Scientist: Two tryptophans side by side on a helix are what stand out at this target's site. The target is a methylated-DNA-[protein]-cysteine S-methyltransferase DNA binding domain-containing protein from leotiomyceta, and the binder is a 68-residue minibinder.

Target sequence: MPRSDEAEWWFNAVYAAVQEIPRGKVTSYGHIARLLGQPQRPRQVGVCLKHLPSNEPGTSHYYHSDNVPWQRVLNAKGMISHRGPGSAARQAAALRREGVRVDTDAMGEMYVDLARYGWFPDRLPSEEGLTEEDSEDEDGEGEGESESESERVGG

Starting binder: MPLSPEEMLETMLRILKRIAILAVKIYGEVKRRGGPDAERELQAIRDFFRANDAMFFRVEEELRRLRQ

Backbone model:
Amino acid sequence: MPRSDEAEWWFNAVYAAVQEIPRGKVTSYGHIARLLGQPQRPRQVGVCLKHLPSNEPGTSHYYHSDNVPWQRVLNAKGMISHRGPGSAARQAAALRREGVRVDTDAMGEMYVDLARYGWFPDRLPSEEGLTEEDSEDEDGEGEGESESESERVGG
Amino acid sequence: MPLSPEEMLETMLRILKRIAILAVKIYGEVKRRGGPDAERELQAIRDFFRANDAMFFRVEEELRRLRQ
Repeated sequence: MPRSDEAEWWFNAVYAAVQEIPRGKVTSYGHIARLLGQPQRPRQVGVCLKHLPSNEPGTSHYYHSDNVPWQRVLNAKGMISHRGPGSAARQAAALRREGVRVDTDAMGEMYVDLARYGWFPDRLPSEEGLTEEDSEDEDGEGEGESESESERVGG
Repeated sequence: MPLSPEEMLETMLRILKRIAILAVKIYGEVKRRGGPDAERELQAIRDFFRANDAMFFRVEEELRRLRQ
């Protein structure tokens, strides 16, 4: 039954993007959606993470809770979502193991300081590496004159 | 330096992940834009996703085998 083809591909893209969040940093559901070109779908990012399978022997899931850093995704205010009994505490513990401070407000909600730990790039690292490396690590300024040189007429 | 079999497979997985993300972005754009060819284009992208996913699984399986 193909009804879930688009959903399955969305799940995999979300997991791949979440894998690019650096250790010790967090981002929001909305930002992941934005990085995937789907800024209107932050809730669907949350659904993907809610359904992330456990890493169990005998399963063939490539993406699972041991290799997708689900703990690094919070809401836009830096608050930890409640996805079931004990889930917020497990997320907080996972973040603390990475050196991310998780505080509790007067209402008992757990949160992270996005000014300190937030990660909000314009593009995924896997999408930027080629461009940044080409233009900046060498003397970049010579590249600014690329309109000048060889004329790139390699053909 | 020649690529080892492990390095080749790791590179293939990285490429397949990037392609999957790009395909998601293109699928959404085609769907939003519409037009007379939209359904044909969407179907081609869906067929591509299936092929990409099958290749991903096969490469991942072989990589696991090499690392045991």

Those tryptophans are W9 and W10. What meets them at the start?

Colleague: No one has made or tested any of these binders; the structures and the effects on binding are all computed. In the starting model, binder F49 and R46 lie against target W9, and binder V24 covers W10 and A13. Further along, binder K17, F56 and E60 reach target Y62. Charge matters too: binder R50 pairs with target D5, and binder K25 with target E127. Each variant carries its edits on the parent, the best design so far, and replaces it only if it is predicted to be better.

Scientist: Start with R to K at position 18, in the binder's first helix. R18 touches target S126 and hydrogen-bonds to its backbone. Is this a favourable change for binding the target?

Colleague: Neutral, by prediction: about level with the parent, which stays. K18 still touches S126 but loses the hydrogen bond. Both side chains are long and positively charged, which may be why little changes.

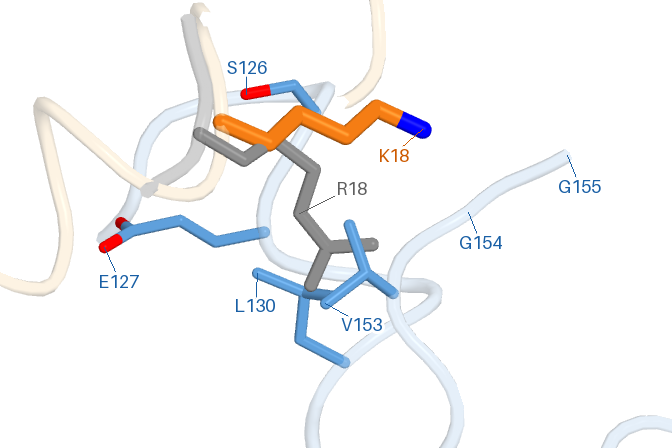
Close-up of R to K at position 18, old side chain gray and new one orange, with target residues including S126, E127 and L130 in blue. Dashes in these pictures mark polar contacts in a single prediction; some don't hold up in repeat predictions, and the text doesn't count them.

Scientist: Next, a double variant: K to N at position 25 and R to Q at position 32. K25 lies on target L36 and pairs with E127, while R32 only grazes G37, Q38 and Q40. What is the consequence for target engagement?

Colleague: Probably much weaker engagement, so the parent stays. The model gives no reliable placement for either new residue. Asparagine is shorter and uncharged, so it can't replace lysine's salt bridge, but the two edits came together and the blame can't be divided.

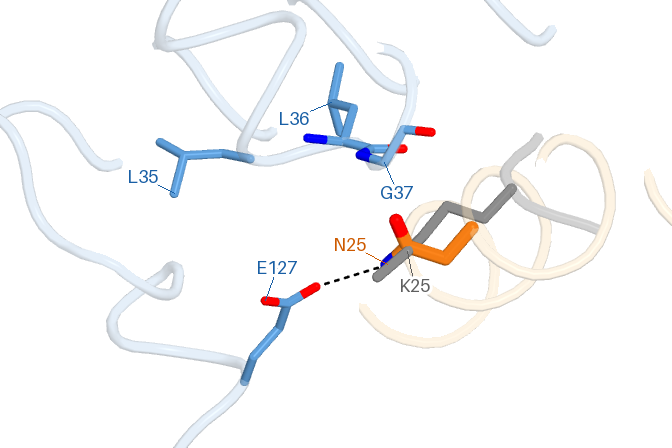
Close-up of K to N at position 25, with target L35, L36, G37 and E127.

Scientist: Now V to I at position 24, the residue on target W10 and A13. How does it change binding?

Colleague: It is predicted to erode binding, plainly though not drastically. The parent is kept. I24 touches the same W10 and A13, so the contacts don't explain the loss; the extra bulk may fit poorly.

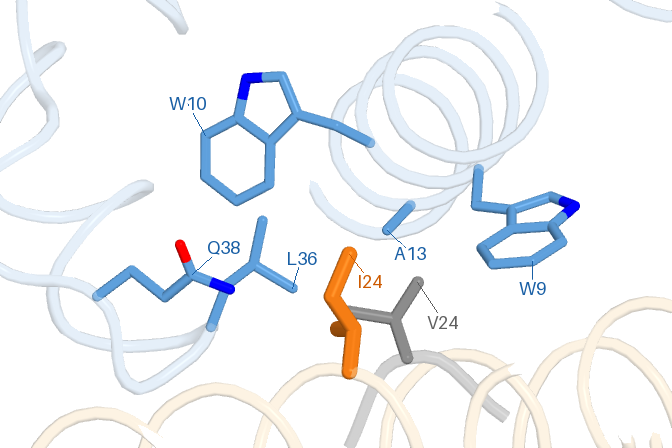
Close-up of V to I at position 24, with target W9, W10, A13, L36 and Q38.

Scientist: Then G to R at position 28 with R to E at position 32. G28 just brushes target Q38, and R32 has the same light touch on G37, Q38 and Q40 as before. Is the pair likely to be harmful?

Colleague: Yes, likely harmful, by a plain margin, and the parent stays. R28 does gain contact with W10 and Q38, but it sits near target R41, and two positive charges repel. E32 holds no lasting contact. Elsewhere V24 reaches W9, and K25 hydrogen-bonds to the backbone of L35. Those additions evidently don't compensate in the prediction, and neither edit can be judged alone.

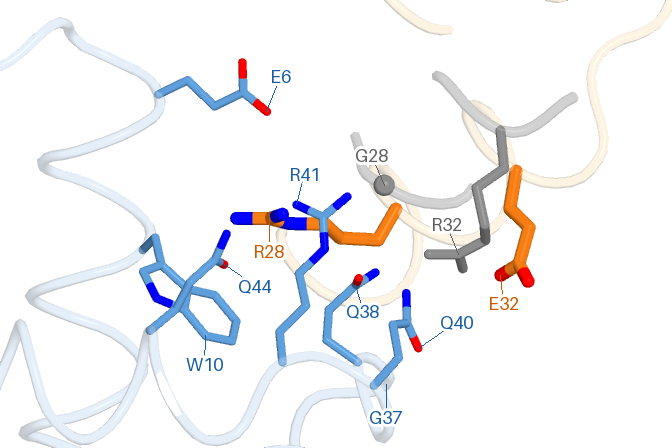
Close-up of G to R at position 28 and R to E at position 32, with target residues including W10, G37, Q38 and R41.

Scientist: Another pair: R to K at position 18 again, now with F to Y at position 56 in the second helix. R18 holds S126, and F56 lies against target Y62. How does this alter the way the binder recognises the target?

Colleague: Recognition is predicted to worsen greatly, and the parent stays. Neither new side chain has a placement worth reading. R18K alone was about neutral, so suspicion falls on position 56, though this variant can't show that by itself.

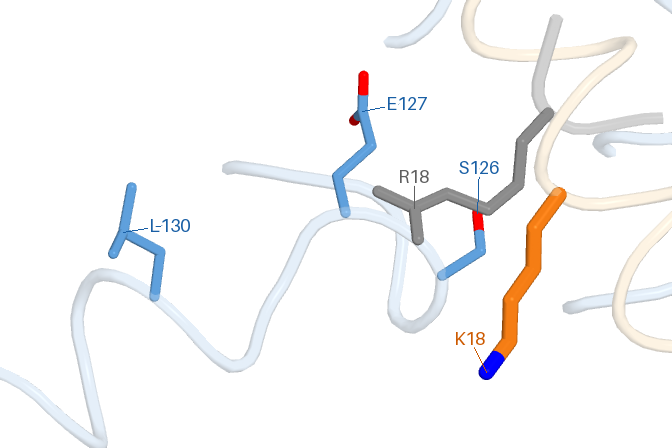
Close-up of R to K at position 18 in the double variant, with target S126, E127 and L130.

Scientist: So take F to Y at position 56 alone, with F56 still against Y62. Is it favourable?

Colleague: No, unfavourable, and by a large predicted margin; the parent stays. This edit is enough for a large loss without any help from position 18. Y56 has no dependable pose, so the contacts can't say why. Tyrosine adds a polar hydroxyl to the ring, which this spot may not accommodate.

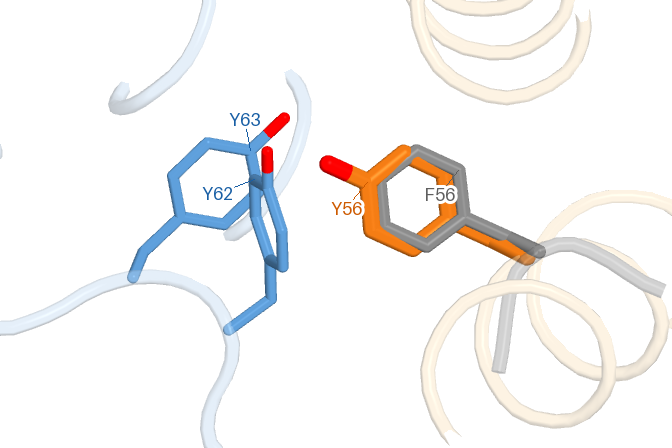
Close-up of F to Y at position 56, with target Y62 and Y63.

Scientist: Back to the first helix, with Y to Q at position 27. Y27 merely skims target E6. What would you predict for engagement?

Colleague: Probably stronger engagement, so this variant becomes the parent. Q27 lies against W9 and hydrogen-bonds to target Q38. V24 also gains contact with Q38, including a hydrogen bond from its own backbone, and K17 now touches A16. A polar side chain that can bond with Q38 is a plausible reason.

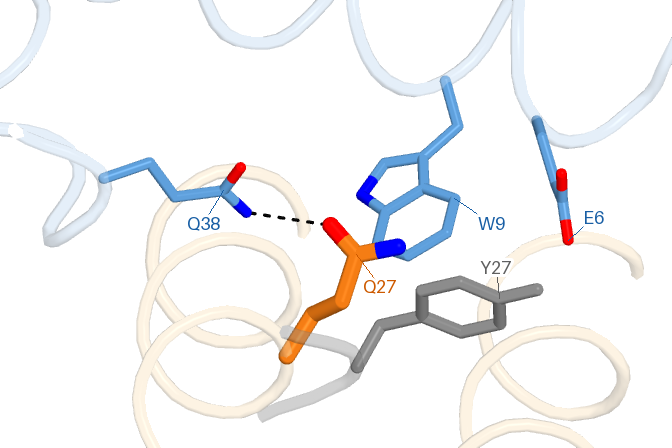
Close-up of Y to Q at position 27, with target E6, W9 and Q38.

Scientist: On that new parent, L to I at position 13 and F to Q at position 49. L13 touches target Y62, and F49 touches W9. How does the pair change binding?

Colleague: It is predicted to boost binding strongly, and both edits carry forward. I13 keeps Y62 and Q49 keeps W9. D53 now touches W9 as well, while Q27 loses its hydrogen bond to Q38. The contacts hardly account for so large a gain, and the two edits can't be credited separately.

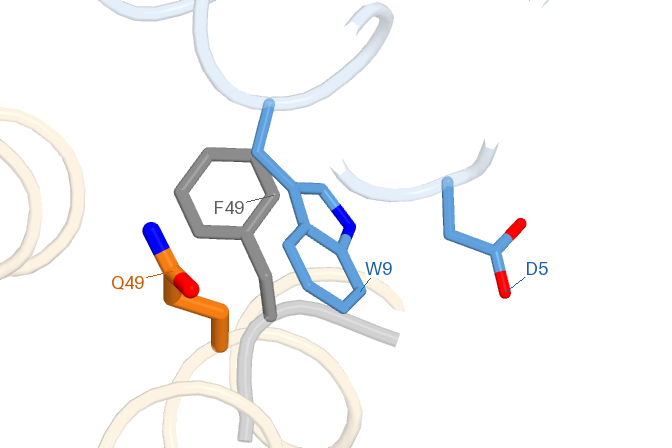
Close-up of F to Q at position 49, with target D5 and W9.

Scientist: K to H at position 17 next. K17 touches target A16 and Y63 and hydrogen-bonds to Q19. Is the edit likely to be harmful?

Colleague: Yes, likely very harmful, so the parent stays. H17 touches A16, Y62 and Y63 and hydrogen-bonds to Y63, but the bond to Q19 is gone. The whole pose shifts, and R46 and R50 both come away from W9. Local contacts gained here may simply cost too much elsewhere.

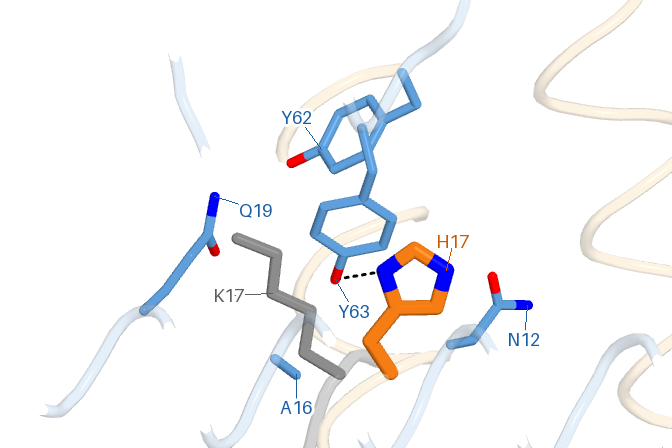
Close-up of K to H at position 17, with target residues including A16, Q19, Y62 and Y63.

Scientist: Now I to H at position 13 with K to G at position 25. I13 sits on Y62; K25 covers L36 and pairs with E127. How does recognition change?

Colleague: Recognition is predicted to worsen sharply, and the parent is unchanged. Neither new residue is placed with confidence. Glycine has no side chain to cover L36 or pair with E127, and histidine is more polar than isoleucine, but the shares of the two remain unknown.

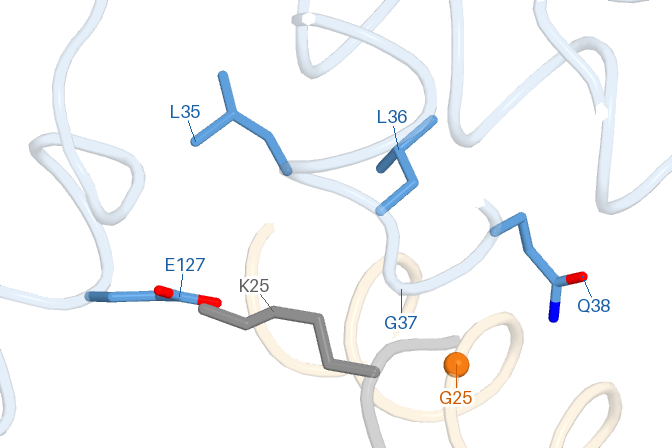
Close-up of K to G at position 25, with target residues including L36, G37 and E127.

Scientist: R to D at position 32 and R to M at position 33. R32 now hydrogen-bonds to the backbone of target G37, while R33 has no lasting contact. Favourable or not?

Colleague: Unfavourable, with a large predicted loss; the parent stays. Neither D32 nor M33 holds the target. F56 gains Y63, but R50 leaves W9. Losing the G37 bond may contribute, though the paired edit prevents a firm verdict.

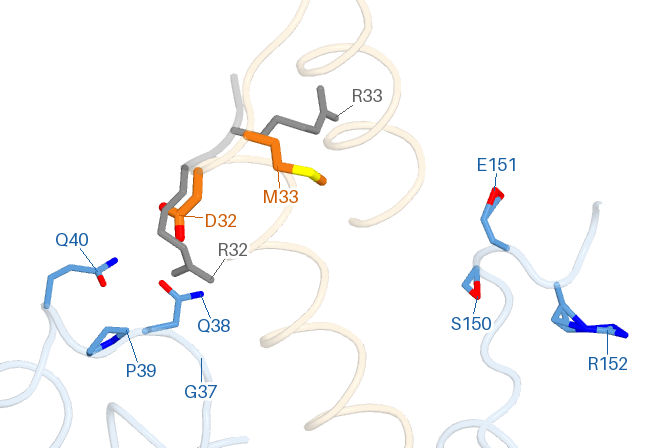
Close-up of R to D at position 32 and R to M at position 33, with target residues including G37, Q38 and E151.

Scientist: K to M at position 25 by itself, then. K25 has the same contact with L36 and salt bridge to E127. What happens to engagement?

Colleague: Probably no real change, and the parent is retained. M25 still covers L36 but gives up the salt bridge. A long, greasy side chain on L36 may make up for the lost charge pair.

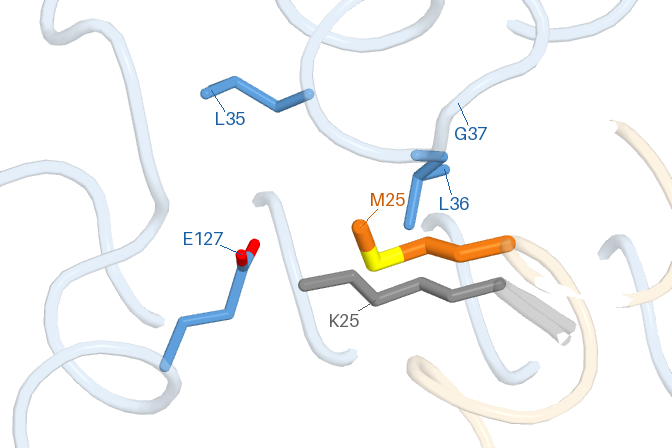
Close-up of K to M at position 25, with target L35, L36, G37 and E127.

Scientist: Q to R at position 49, where Q49 lies against W9. What does it do, briefly?

Colleague: It is predicted to erode binding badly, so Q49 stays in the parent. R49 still touches W9, but I21 loses A13 and V24 loses Q38. The added positive charge may be unwelcome here, beside R46 and R50, which already reach this part of the target.

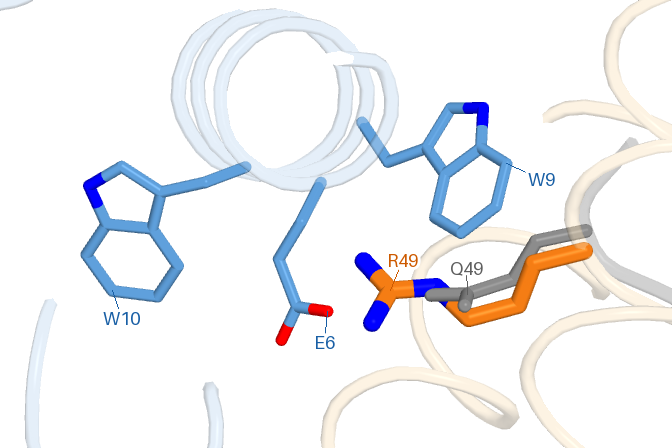
Close-up of Q to R at position 49, with target E6, W9 and W10.

Scientist: R to L at position 18 together with F to E at position 56. R18 touches S126, and F56 touches Y62. Likely harmful?

Colleague: Yes, likely very harmful, and the parent stays. L18 keeps S126 and adds target L130, but E56 only grazes Y62 and Y63. Replacing an aromatic ring with a charged group plausibly weakens that contact, although L18 isn't tested alone.

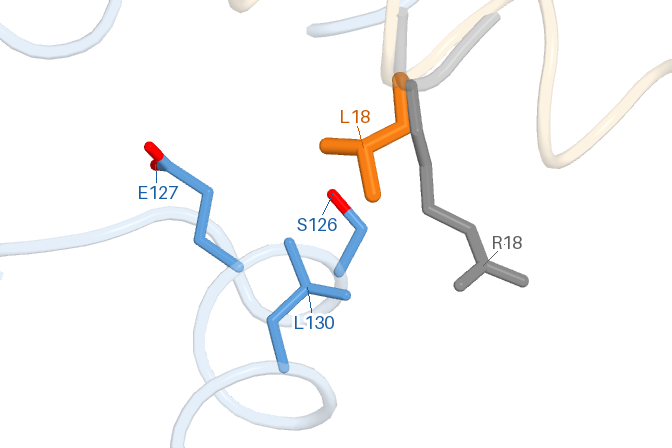
Close-up of R to L at position 18, with target S126, E127 and L130.

Scientist: Return to position 24 with V to F. V24 touches W10, A13 and Q38, and its backbone hydrogen-bonds to Q38. How does recognition change?

Colleague: Recognition is predicted to improve, and this variant becomes the parent. F24 keeps all of those contacts and adds W9. Q27 regains its hydrogen bond to Q38, K25 forms a backbone-to-backbone bond with L36, and I21 trades A13 for A17. An aromatic ring beside two tryptophans is a sensible match.

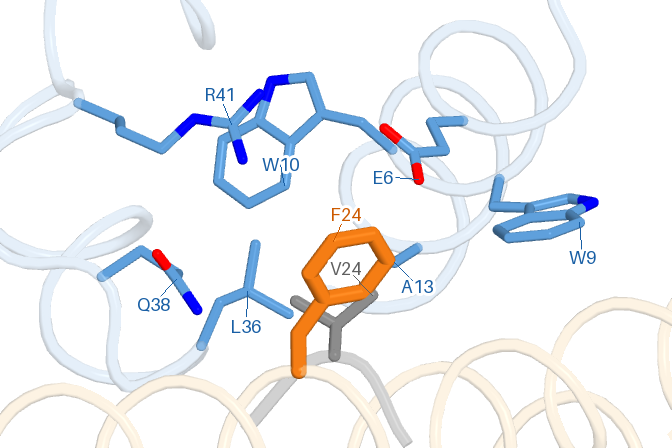
Close-up of V to F at position 24, with target residues including W9, W10, A13 and Q38.

Scientist: On this parent, R to D at position 18 and R to K at position 46. R18 touches S126 and L130; R46 pairs with target E6 and lies on W9. Is that favourable?

Colleague: No, unfavourable, with a large predicted loss, so the parent stays. D18 hydrogen-bonds to S126 but sits near target E20, where like charges repel. K46 keeps W9 and loses the salt bridge to E6. Either change could hurt, and they aren't separated.

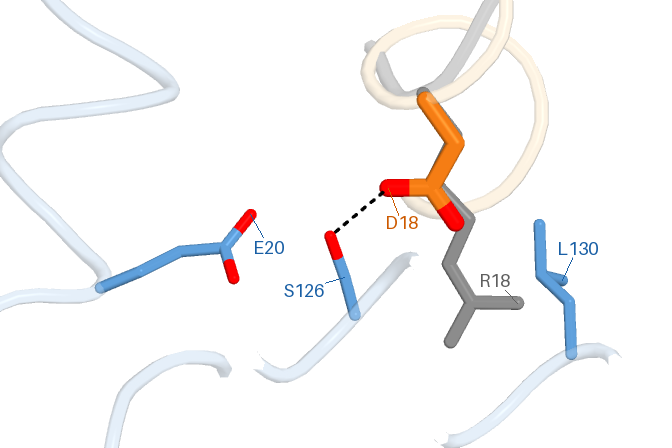
Close-up of R to D at position 18, with target E20, S126 and L130.

Scientist: I to Y at position 13 and K to N at position 25. I13 touches Y62; K25 touches L36 and E127, pairs with E127, and bonds to L36 through its backbone. What is the consequence?

Colleague: Probably far weaker engagement; the parent stays. Neither Y13 nor N25 has a pose to trust. Asparagine can't supply lysine's charge or length, but tyrosine may be at fault too.

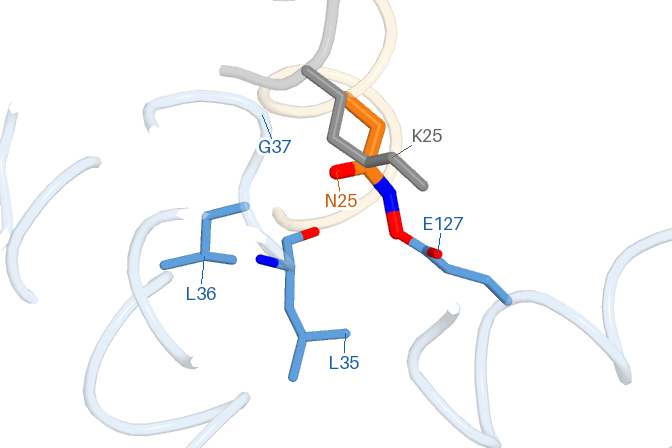
Close-up of K to N at position 25 in this variant, with target L35, L36, G37 and E127.

Scientist: And Q to L at position 49, with Q49 still on W9. How does that change binding?

Colleague: It is predicted to erode binding severely, and the parent stays. L49 isn't reliably placed, so contacts offer no explanation. Like arginine, leucine lacks glutamine's uncharged polar group, which may be what suits this spot.

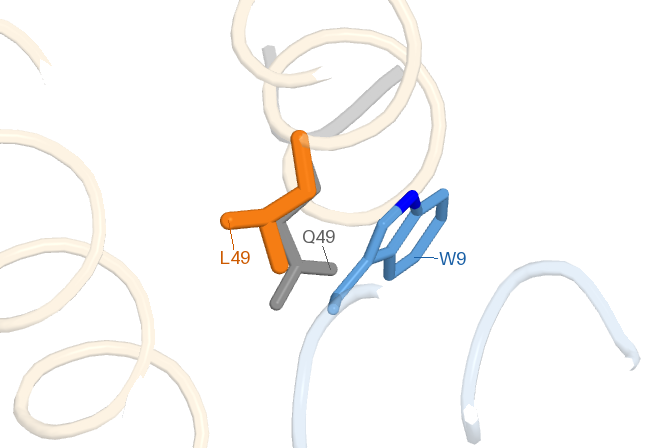
Close-up of Q to L at position 49, with target W9.

Scientist: Which design is the overall best, then?

Colleague: The parent from V24F. It carries L13I, V24F, Y27Q and F49Q, and is predicted to bind far better than the start.

Final binder: MPLSPEEMLETMIRILKRIAILAFKIQGEVKRRGGPDAERELQAIRDFQRANDAMFFRVEEELRRLRQ

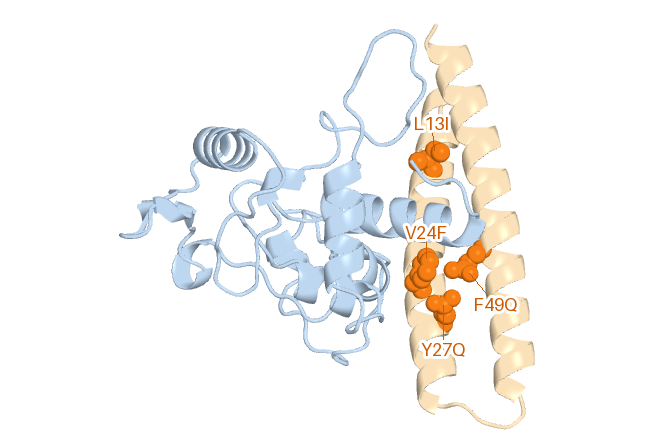
The whole final complex, target pale blue and binder pale orange, with the side chains that differ from the start as orange spheres.

Scientist: What does this target want from a binder?

Colleague: The predictions favor an aromatic residue at position 24, against W9, W10 and A13; phenylalanine does better than valine there, and isoleucine does worse. Beside it, position 27 favors glutamine, which can bond with Q38. Position 49 favors glutamine on W9 over arginine or leucine; its advantage over phenylalanine is less certain, because that edit came with L13I.

At Y62, keep phenylalanine at position 56: even adding a hydroxyl is predicted to be costly. Isoleucine at 13 looks suitable, though every edit there came with another. Keep lysine at 17, where histidine shifts the pose.

Position 25 needs a long side chain over L36. Lysine or methionine serves, so the salt bridge to E127 seems dispensable, while asparagine and glycine appear only in failing pairs. Position 18 tolerates arginine or lysine; aspartate near E20 looks risky, but it wasn't tested alone. R46 and R50 pair with E6 and D5, so keeping positive charge there is reasonable, if largely untested. The same caution applies to R32 near G37: every variant that replaces it is predicted to be worse, but always alongside a second edit.

What to avoid is extra positive charge near R41 or at position 49, negative charge near E20, and polar additions at position 56. A new contact alone is no guarantee: several variants gain one and are still predicted to bind worse.